Biochemist: The target is a MobA-like NTP transferase domain-containing protein from Archaea: MPGCTSDEGSKSNADLRRFVAGSTHDNRARDYQRFLAGLCGDCLAASTPAVILSGGLSERLGQPKAMVKVHDKAILTITVEKLQSVGCDPIIIVVNRNIQFDALLNSNGATVVVNKTPETGRTGSLKLGLNTIIADLGRVPNKLVMVPIDRPGWKANHLRQLLTQPMSSCLAEGGKRGHPVLLVKNNLIDILSASDDAVLRELIHFDSVEITGGLLSLNLDTPADLVELAKNSAFFTEL

The starting binder is: MSERLRLALERVKAEVRRHRGDLSDEEFRQIGEEAIREFGLDDYERRVVNRQILNLMQLAELFADEEIRLYAINLFMANM

Structural biologist: All structures and binding outcomes here are predicted rather than measured.

Biochemist: What comes of swapping the binder's arginine 47 to tyrosine, leucine 62 to glutamine and phenylalanine 63 to leucine?

Structural biologist: This step is predicted to be very damaging. In helix 3, Tyr47 trades a salt bridge to target Asp136 for a hydrogen bond and packing against leucines. Positions 62 and 63 leave target Phe101 as the binder shifts, so both charge pairing and aromatic packing probably suffer.

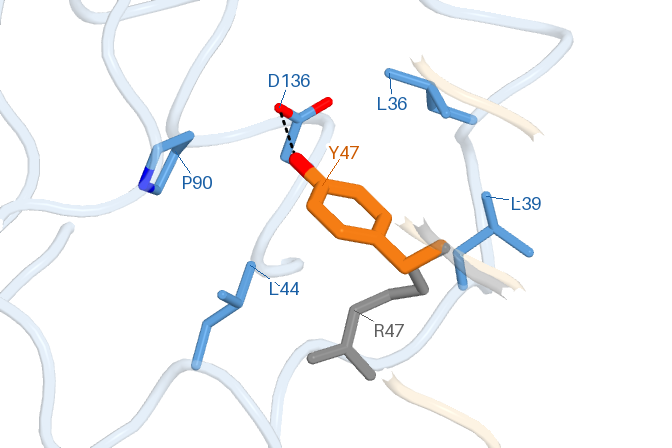
Arginine 47 to tyrosine near target Leu36, Leu39 and Asp136, with the old side chain gray, the new orange and the target's residues blue. Here and below, any dashes link polar atoms that lie close in one sampled model; some don't hold up in repeat predictions, and the text doesn't count them.

Biochemist: Back on the starting design, what about valine 16 to isoleucine with methionine 80 to tyrosine?

Structural biologist: That is expected to hurt. The binder shifts, but neither position, in helix 1 or at the tail, keeps a steady contact before or after, so contacts don't explain it.

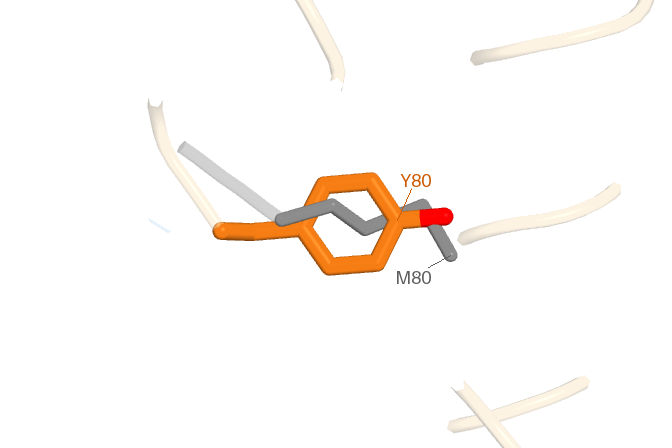
Methionine 80 to tyrosine, with no target residue close enough to draw.

Biochemist: And glutamine 30 to glutamate, alanine 72 to valine and methionine 80 to tyrosine?

Structural biologist: The predicted effect is strongly negative. Val72, in helix 4, meets target Phe101 as alanine does, and the other two stay off the interface. The shifted binder even gains a hydrogen bond, leaving the cause unclear.

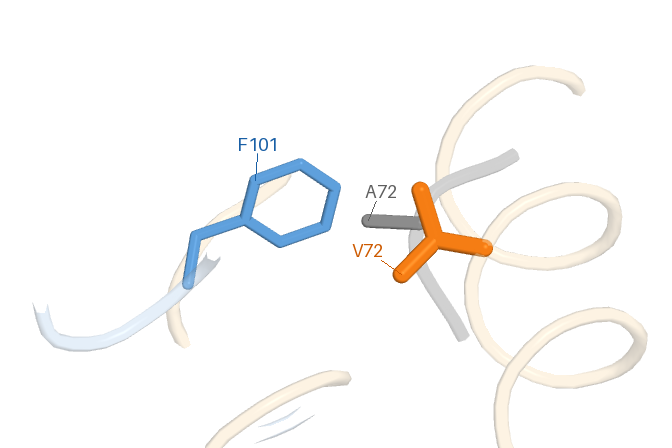
Alanine 72 to valine beside target Phe101.

Biochemist: Suppose alanine 72 to valine comes with leucine 75 to lysine?

Structural biologist: The pair is predicted to weaken binding. Val72 stays against target Phe101, but Lys75 gives up leucine's contact with target Leu105. Helix 4 may lose some hydrophobic grip in this shifted pose.

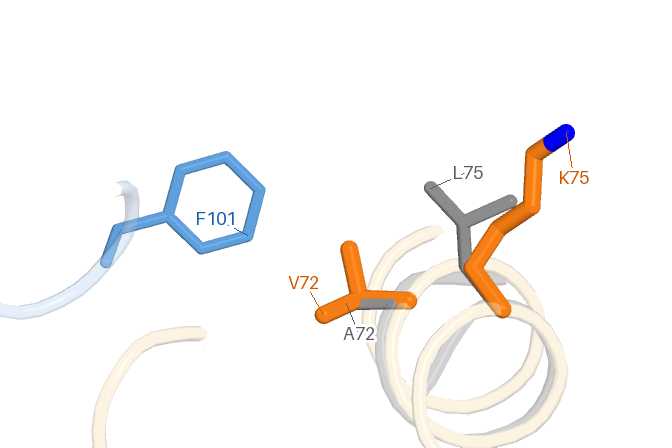
Alanine 72 to valine and leucine 75 to lysine, with target Phe101.

Biochemist: How about valine 49 to leucine, alanine 72 to valine and methionine 80 to tyrosine?

Structural biologist: This is predicted to be advantageous and becomes the reference, the design we build on. The binder shifts, Val72 reaches target Leu16 as well as Phe101, and Tyr80 rests against target Asn108. Leu49, in helix 3, makes no steady contact. Broader packing may help, but the swaps at 72 and 80 also appear in losing steps, so the credit belongs to the combination.

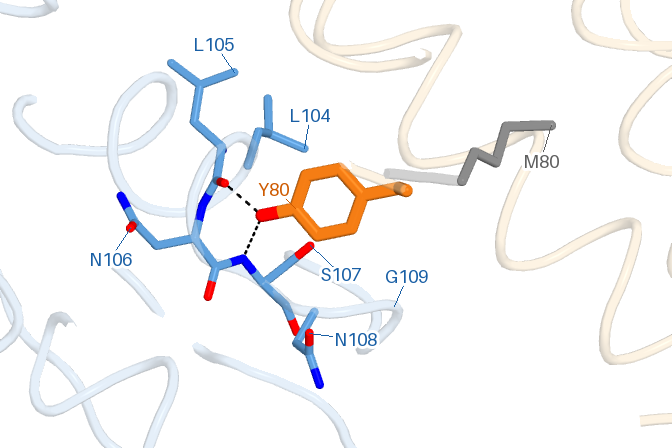
Methionine 80 to tyrosine beside target Leu104 through Gly109.

Biochemist: From there, leucine 23 to alanine, tyrosine 44 to phenylalanine and leucine 75 to valine?

Structural biologist: They are expected to hurt badly. Phe44, in helix 3, lacks tyrosine's hydroxyl and loses the hydrogen bond to target Asp89. That plausibly outweighs new contacts from Ala23 to target Arg30 and Val75 to target Leu16.

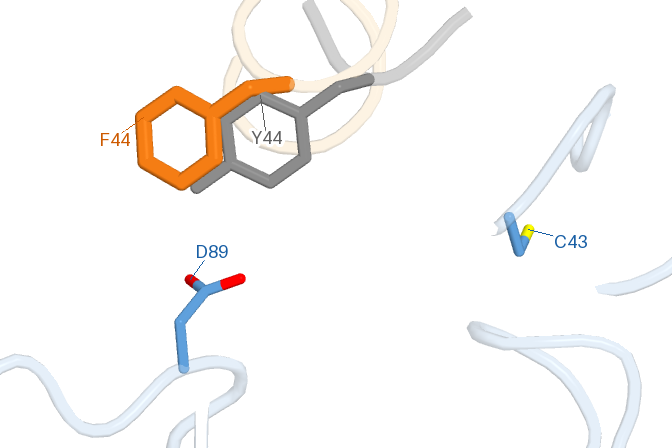
Tyrosine 44 to phenylalanine near target Cys43 and Asp89.

Biochemist: What of arginine 29 to glutamine, glutamine 58 to histidine and glutamate 61 to tyrosine?

Structural biologist: Binding is predicted to weaken greatly, and the binder cannot be placed reliably. In the reference, Gln58 in helix 3 hydrogen-bonds to target Gln100 and the Val112 backbone, while Arg29 and Glu61 lie against target Phe35 and Arg28. Disturbing any of these could matter.

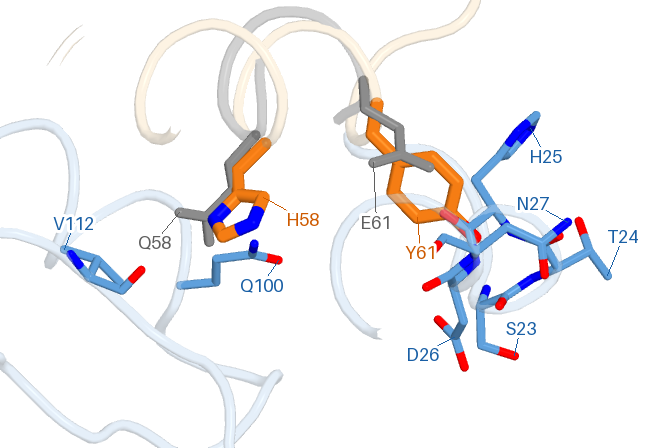
Glutamine 58 to histidine and glutamate 61 to tyrosine, overlaid on the reference pose near target His25, Gln100 and Val112.

Biochemist: And leucine 62 to valine with tyrosine 80 to phenylalanine?

Structural biologist: The predicted effect is sharply negative. Leu62 nestles against target Gln100 and Phe101 and shares a backbone hydrogen bond with target Ala21; the shorter valine only grazes Gln100. Phe80 also loses target Asn108, so both reach and the hydroxyl may count.

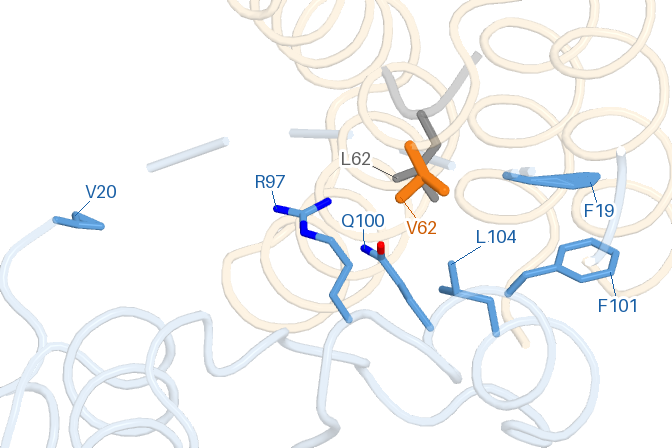
Leucine 62 to valine near target Val20, Gln100 and Phe101.

Biochemist: What happens with aspartate 25 to glycine and arginine 51 to asparagine?

Structural biologist: That step is predicted to be highly damaging. From helix 3, Arg51 bridges target Asp89 and Asp136. Short, neutral asparagine cannot replace those salt bridges and hydrogen-bonds to target Thr111 instead. Glycine may also loosen helix 2.

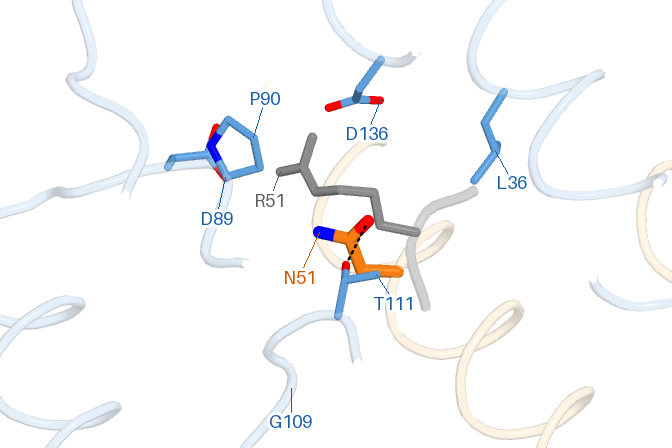
Arginine 51 to asparagine among target Asp89, Thr111 and Asp136.

Biochemist: Take leucine 62 to proline, phenylalanine 63 to arginine and phenylalanine 76 to tyrosine.

Structural biologist: These are expected to hurt, and the binder docks differently. Pro62 loses its contacts, loop residue Arg63 keeps target Phe101 but not Phe19 or Val20, and position 76 moves from target Leu105 to Leu104. A helix breaker and a charge probably suit this greasy patch poorly.

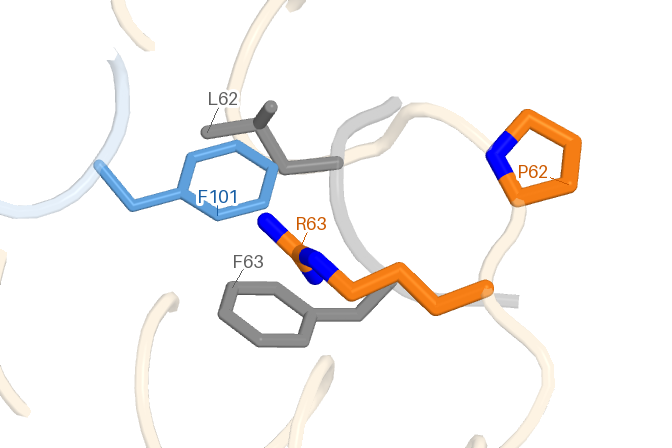
Leucine 62 to proline and phenylalanine 63 to arginine, with target Phe101.

Biochemist: What about tyrosine 71 to leucine and leucine 75 to lysine?

Structural biologist: Together they are predicted to weaken binding. In helix 4, Leu71 keeps target Leu16 and adds Lys11, but loses tyrosine's hydrogen bond to the target's Glu8 backbone. Lys75 only brushes target Asn13, apparently too little to compensate.

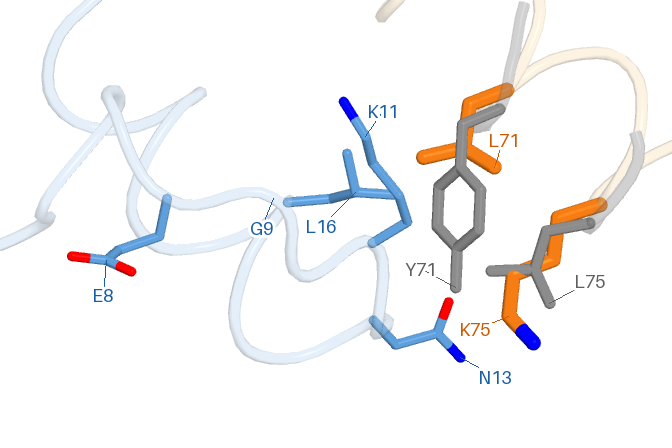
Tyrosine 71 to leucine and leucine 75 to lysine near target Glu8, Asn13 and Leu16.

Biochemist: And arginine 29 to leucine, leucine 62 to asparagine and tyrosine 71 to isoleucine?

Structural biologist: The predicted effect is severely negative, with no trustworthy pose. The original residues hold target Phe35, Phe101 and Leu16 respectively, so separate anchors may be failing together.

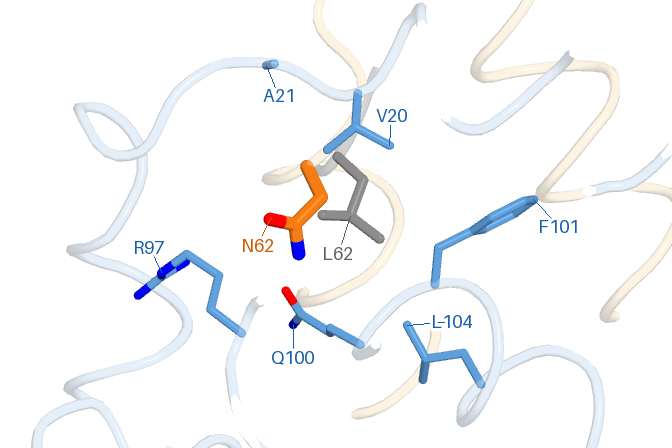
Leucine 62 to asparagine, overlaid on the reference pose near target Ala21, Gln100 and Phe101.

Biochemist: How do glutamine 30 to glutamate, isoleucine 68 to methionine and leucine 75 to lysine fare?

Structural biologist: They are expected to help, and all three enter the reference. In helix 4, Met68 keeps target Phe19 and also reaches Lys11, which binder Lys75 skims. Glu30 makes no steady contact. Elsewhere, binder Ile53 gains target Phe35. The wider contact may explain the gain, though no swap is isolated.

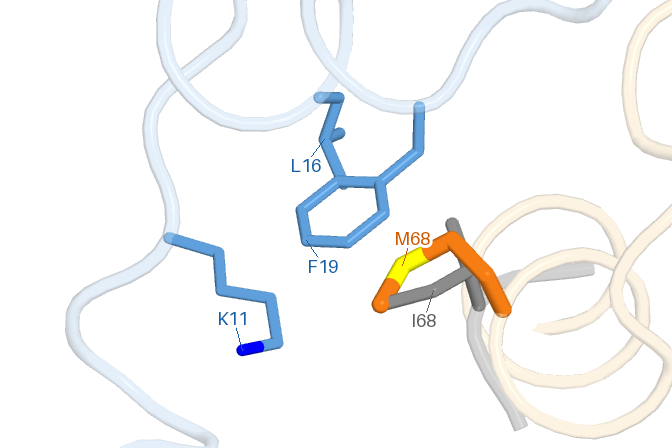
Isoleucine 68 to methionine beside target Lys11, Leu16 and Phe19.

Biochemist: Then arginine 29 to tryptophan with arginine 47 to isoleucine?

Structural biologist: This is predicted to be very damaging. In helix 2, Trp29 meets target Tyr32 but gives up arginine's packing and backbone hydrogen bond with target Phe35. Ile47 touches target Leu44 and forfeits the salt bridge to target Asp136. Hydrophobic contact seems a poor substitute for these polar links.

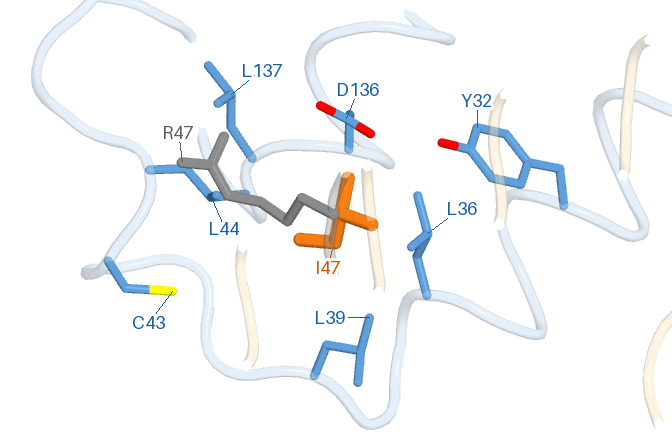
Arginine 47 to isoleucine near target Leu44 and Asp136.

Biochemist: What about aspartate 25 to glutamate, arginine 29 to glutamate and tyrosine 44 to glutamate?

Structural biologist: Those swaps are predicted to weaken binding markedly. The positions lose their respective target partners, Arg28, Phe35 and Asp89. Glu44 may be repelled by that aspartate, and binder Arg47 also loses its salt bridge.

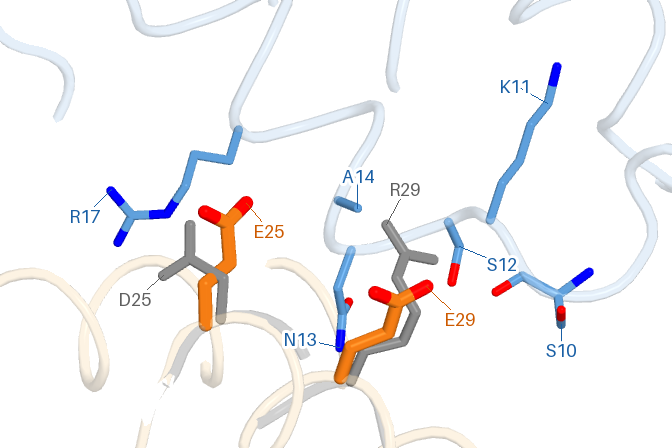
Arginine 29 to glutamate and aspartate 25 to glutamate, with target Lys11, Asn13 and Arg17.

Biochemist: And leucine 54 to serine with lysine 75 to leucine?

Structural biologist: The step is expected to hurt greatly. Leu54, in helix 3, sits against target Tyr32, Phe35 and Leu36; small, polar serine holds none of them. The binder docks differently, with Leu75 on target Leu105. Since earlier references carry Leu75, serine is the likelier culprit.

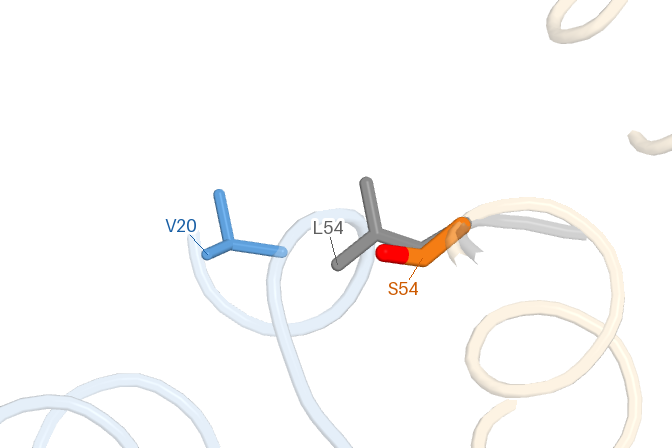
Leucine 54 to serine, with target Val20.

Biochemist: Consider serine 24 to threonine, phenylalanine 63 to glycine and methionine 68 to isoleucine.

Structural biologist: The predicted effect is negative. Glycine removes the ring lying against target Phe19, Val20 and Phe101, probably leaving that patch uncovered. As the binder shifts, position 68 loses its contacts too, while loop position 24 has no steady partner either way.

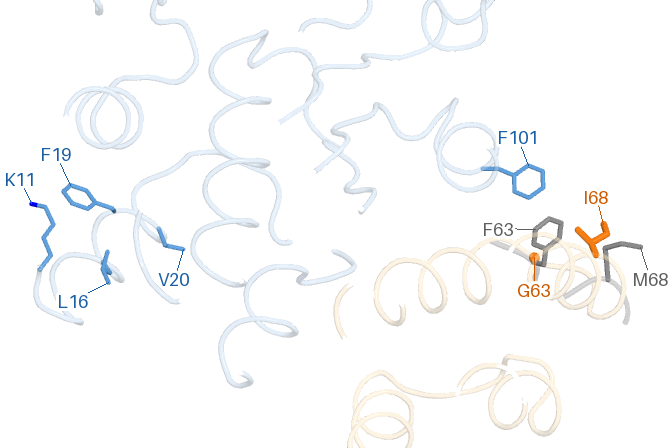
Methionine 68 to isoleucine and phenylalanine 63 to glycine near target Phe19, Val20 and Phe101.

Biochemist: And valine 16 to isoleucine with methionine 68 to isoleucine?

Structural biologist: This pair is predicted to strengthen binding and joins the reference. Ile68 keeps target Phe19 but not Lys11, and Ile16 stays off the interface. Binder Asp25 and Glu61 gain salt bridges to target Arg30, and Tyr71 hydrogen-bonds to the target's Lys11 backbone. The benefit may therefore be indirect, and each swap also appears in a losing step.

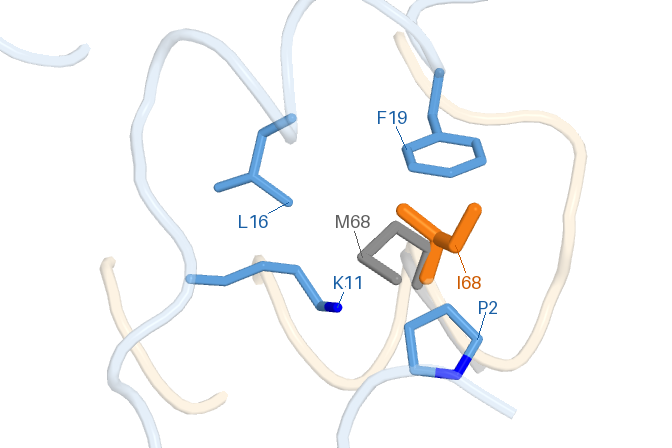
Methionine 68 to isoleucine near target Lys11, Leu16 and Phe19.

Biochemist: Which design comes out best overall?

Structural biologist: That one, predicted to be far better than the start. It carries valine 16 to isoleucine, glutamine 30 to glutamate, valine 49 to leucine, alanine 72 to valine, leucine 75 to lysine and methionine 80 to tyrosine: MSERLRLALERVKAEIRRHRGDLSDEEFREIGEEAIREFGLDDYERRVLNRQILNLMQLAELFADEEIRLYVINKFMANY

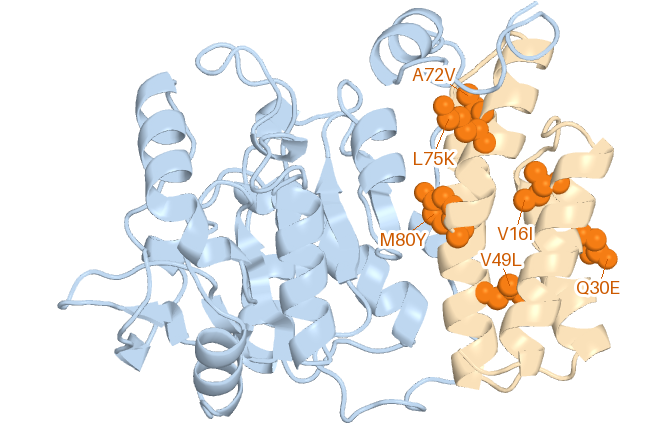
The final complex, with the target pale blue, the binder pale orange and side chains that differ from the start as orange spheres.

Biochemist: So what does this target want from a binder?

Structural biologist: The predictions favor a helix 3 with both polar and hydrophobic anchors. Binder Tyr44, Arg47 and Arg51 offer a hydroxyl and positive charges to target Asp89 and Asp136, while the amides of Asn55 and Gln58 bond to the target's backbone. Bulky hydrophobic residues suit two patches: Leu54 against target Tyr32, Phe35 and Leu36, and Leu62 with Phe63 against target Val20 and Phe101.

Around that core, they favor Arg29 on target Phe35, acidic residues at 25 and 61 near target Arg30, and Tyr71 by target Lys11 and Leu16. They disfavor removing the arginines, putting an acid at 44, or making the hydrophobic anchors small or polar. Because every step combines swaps, each of these preferences remains an inference.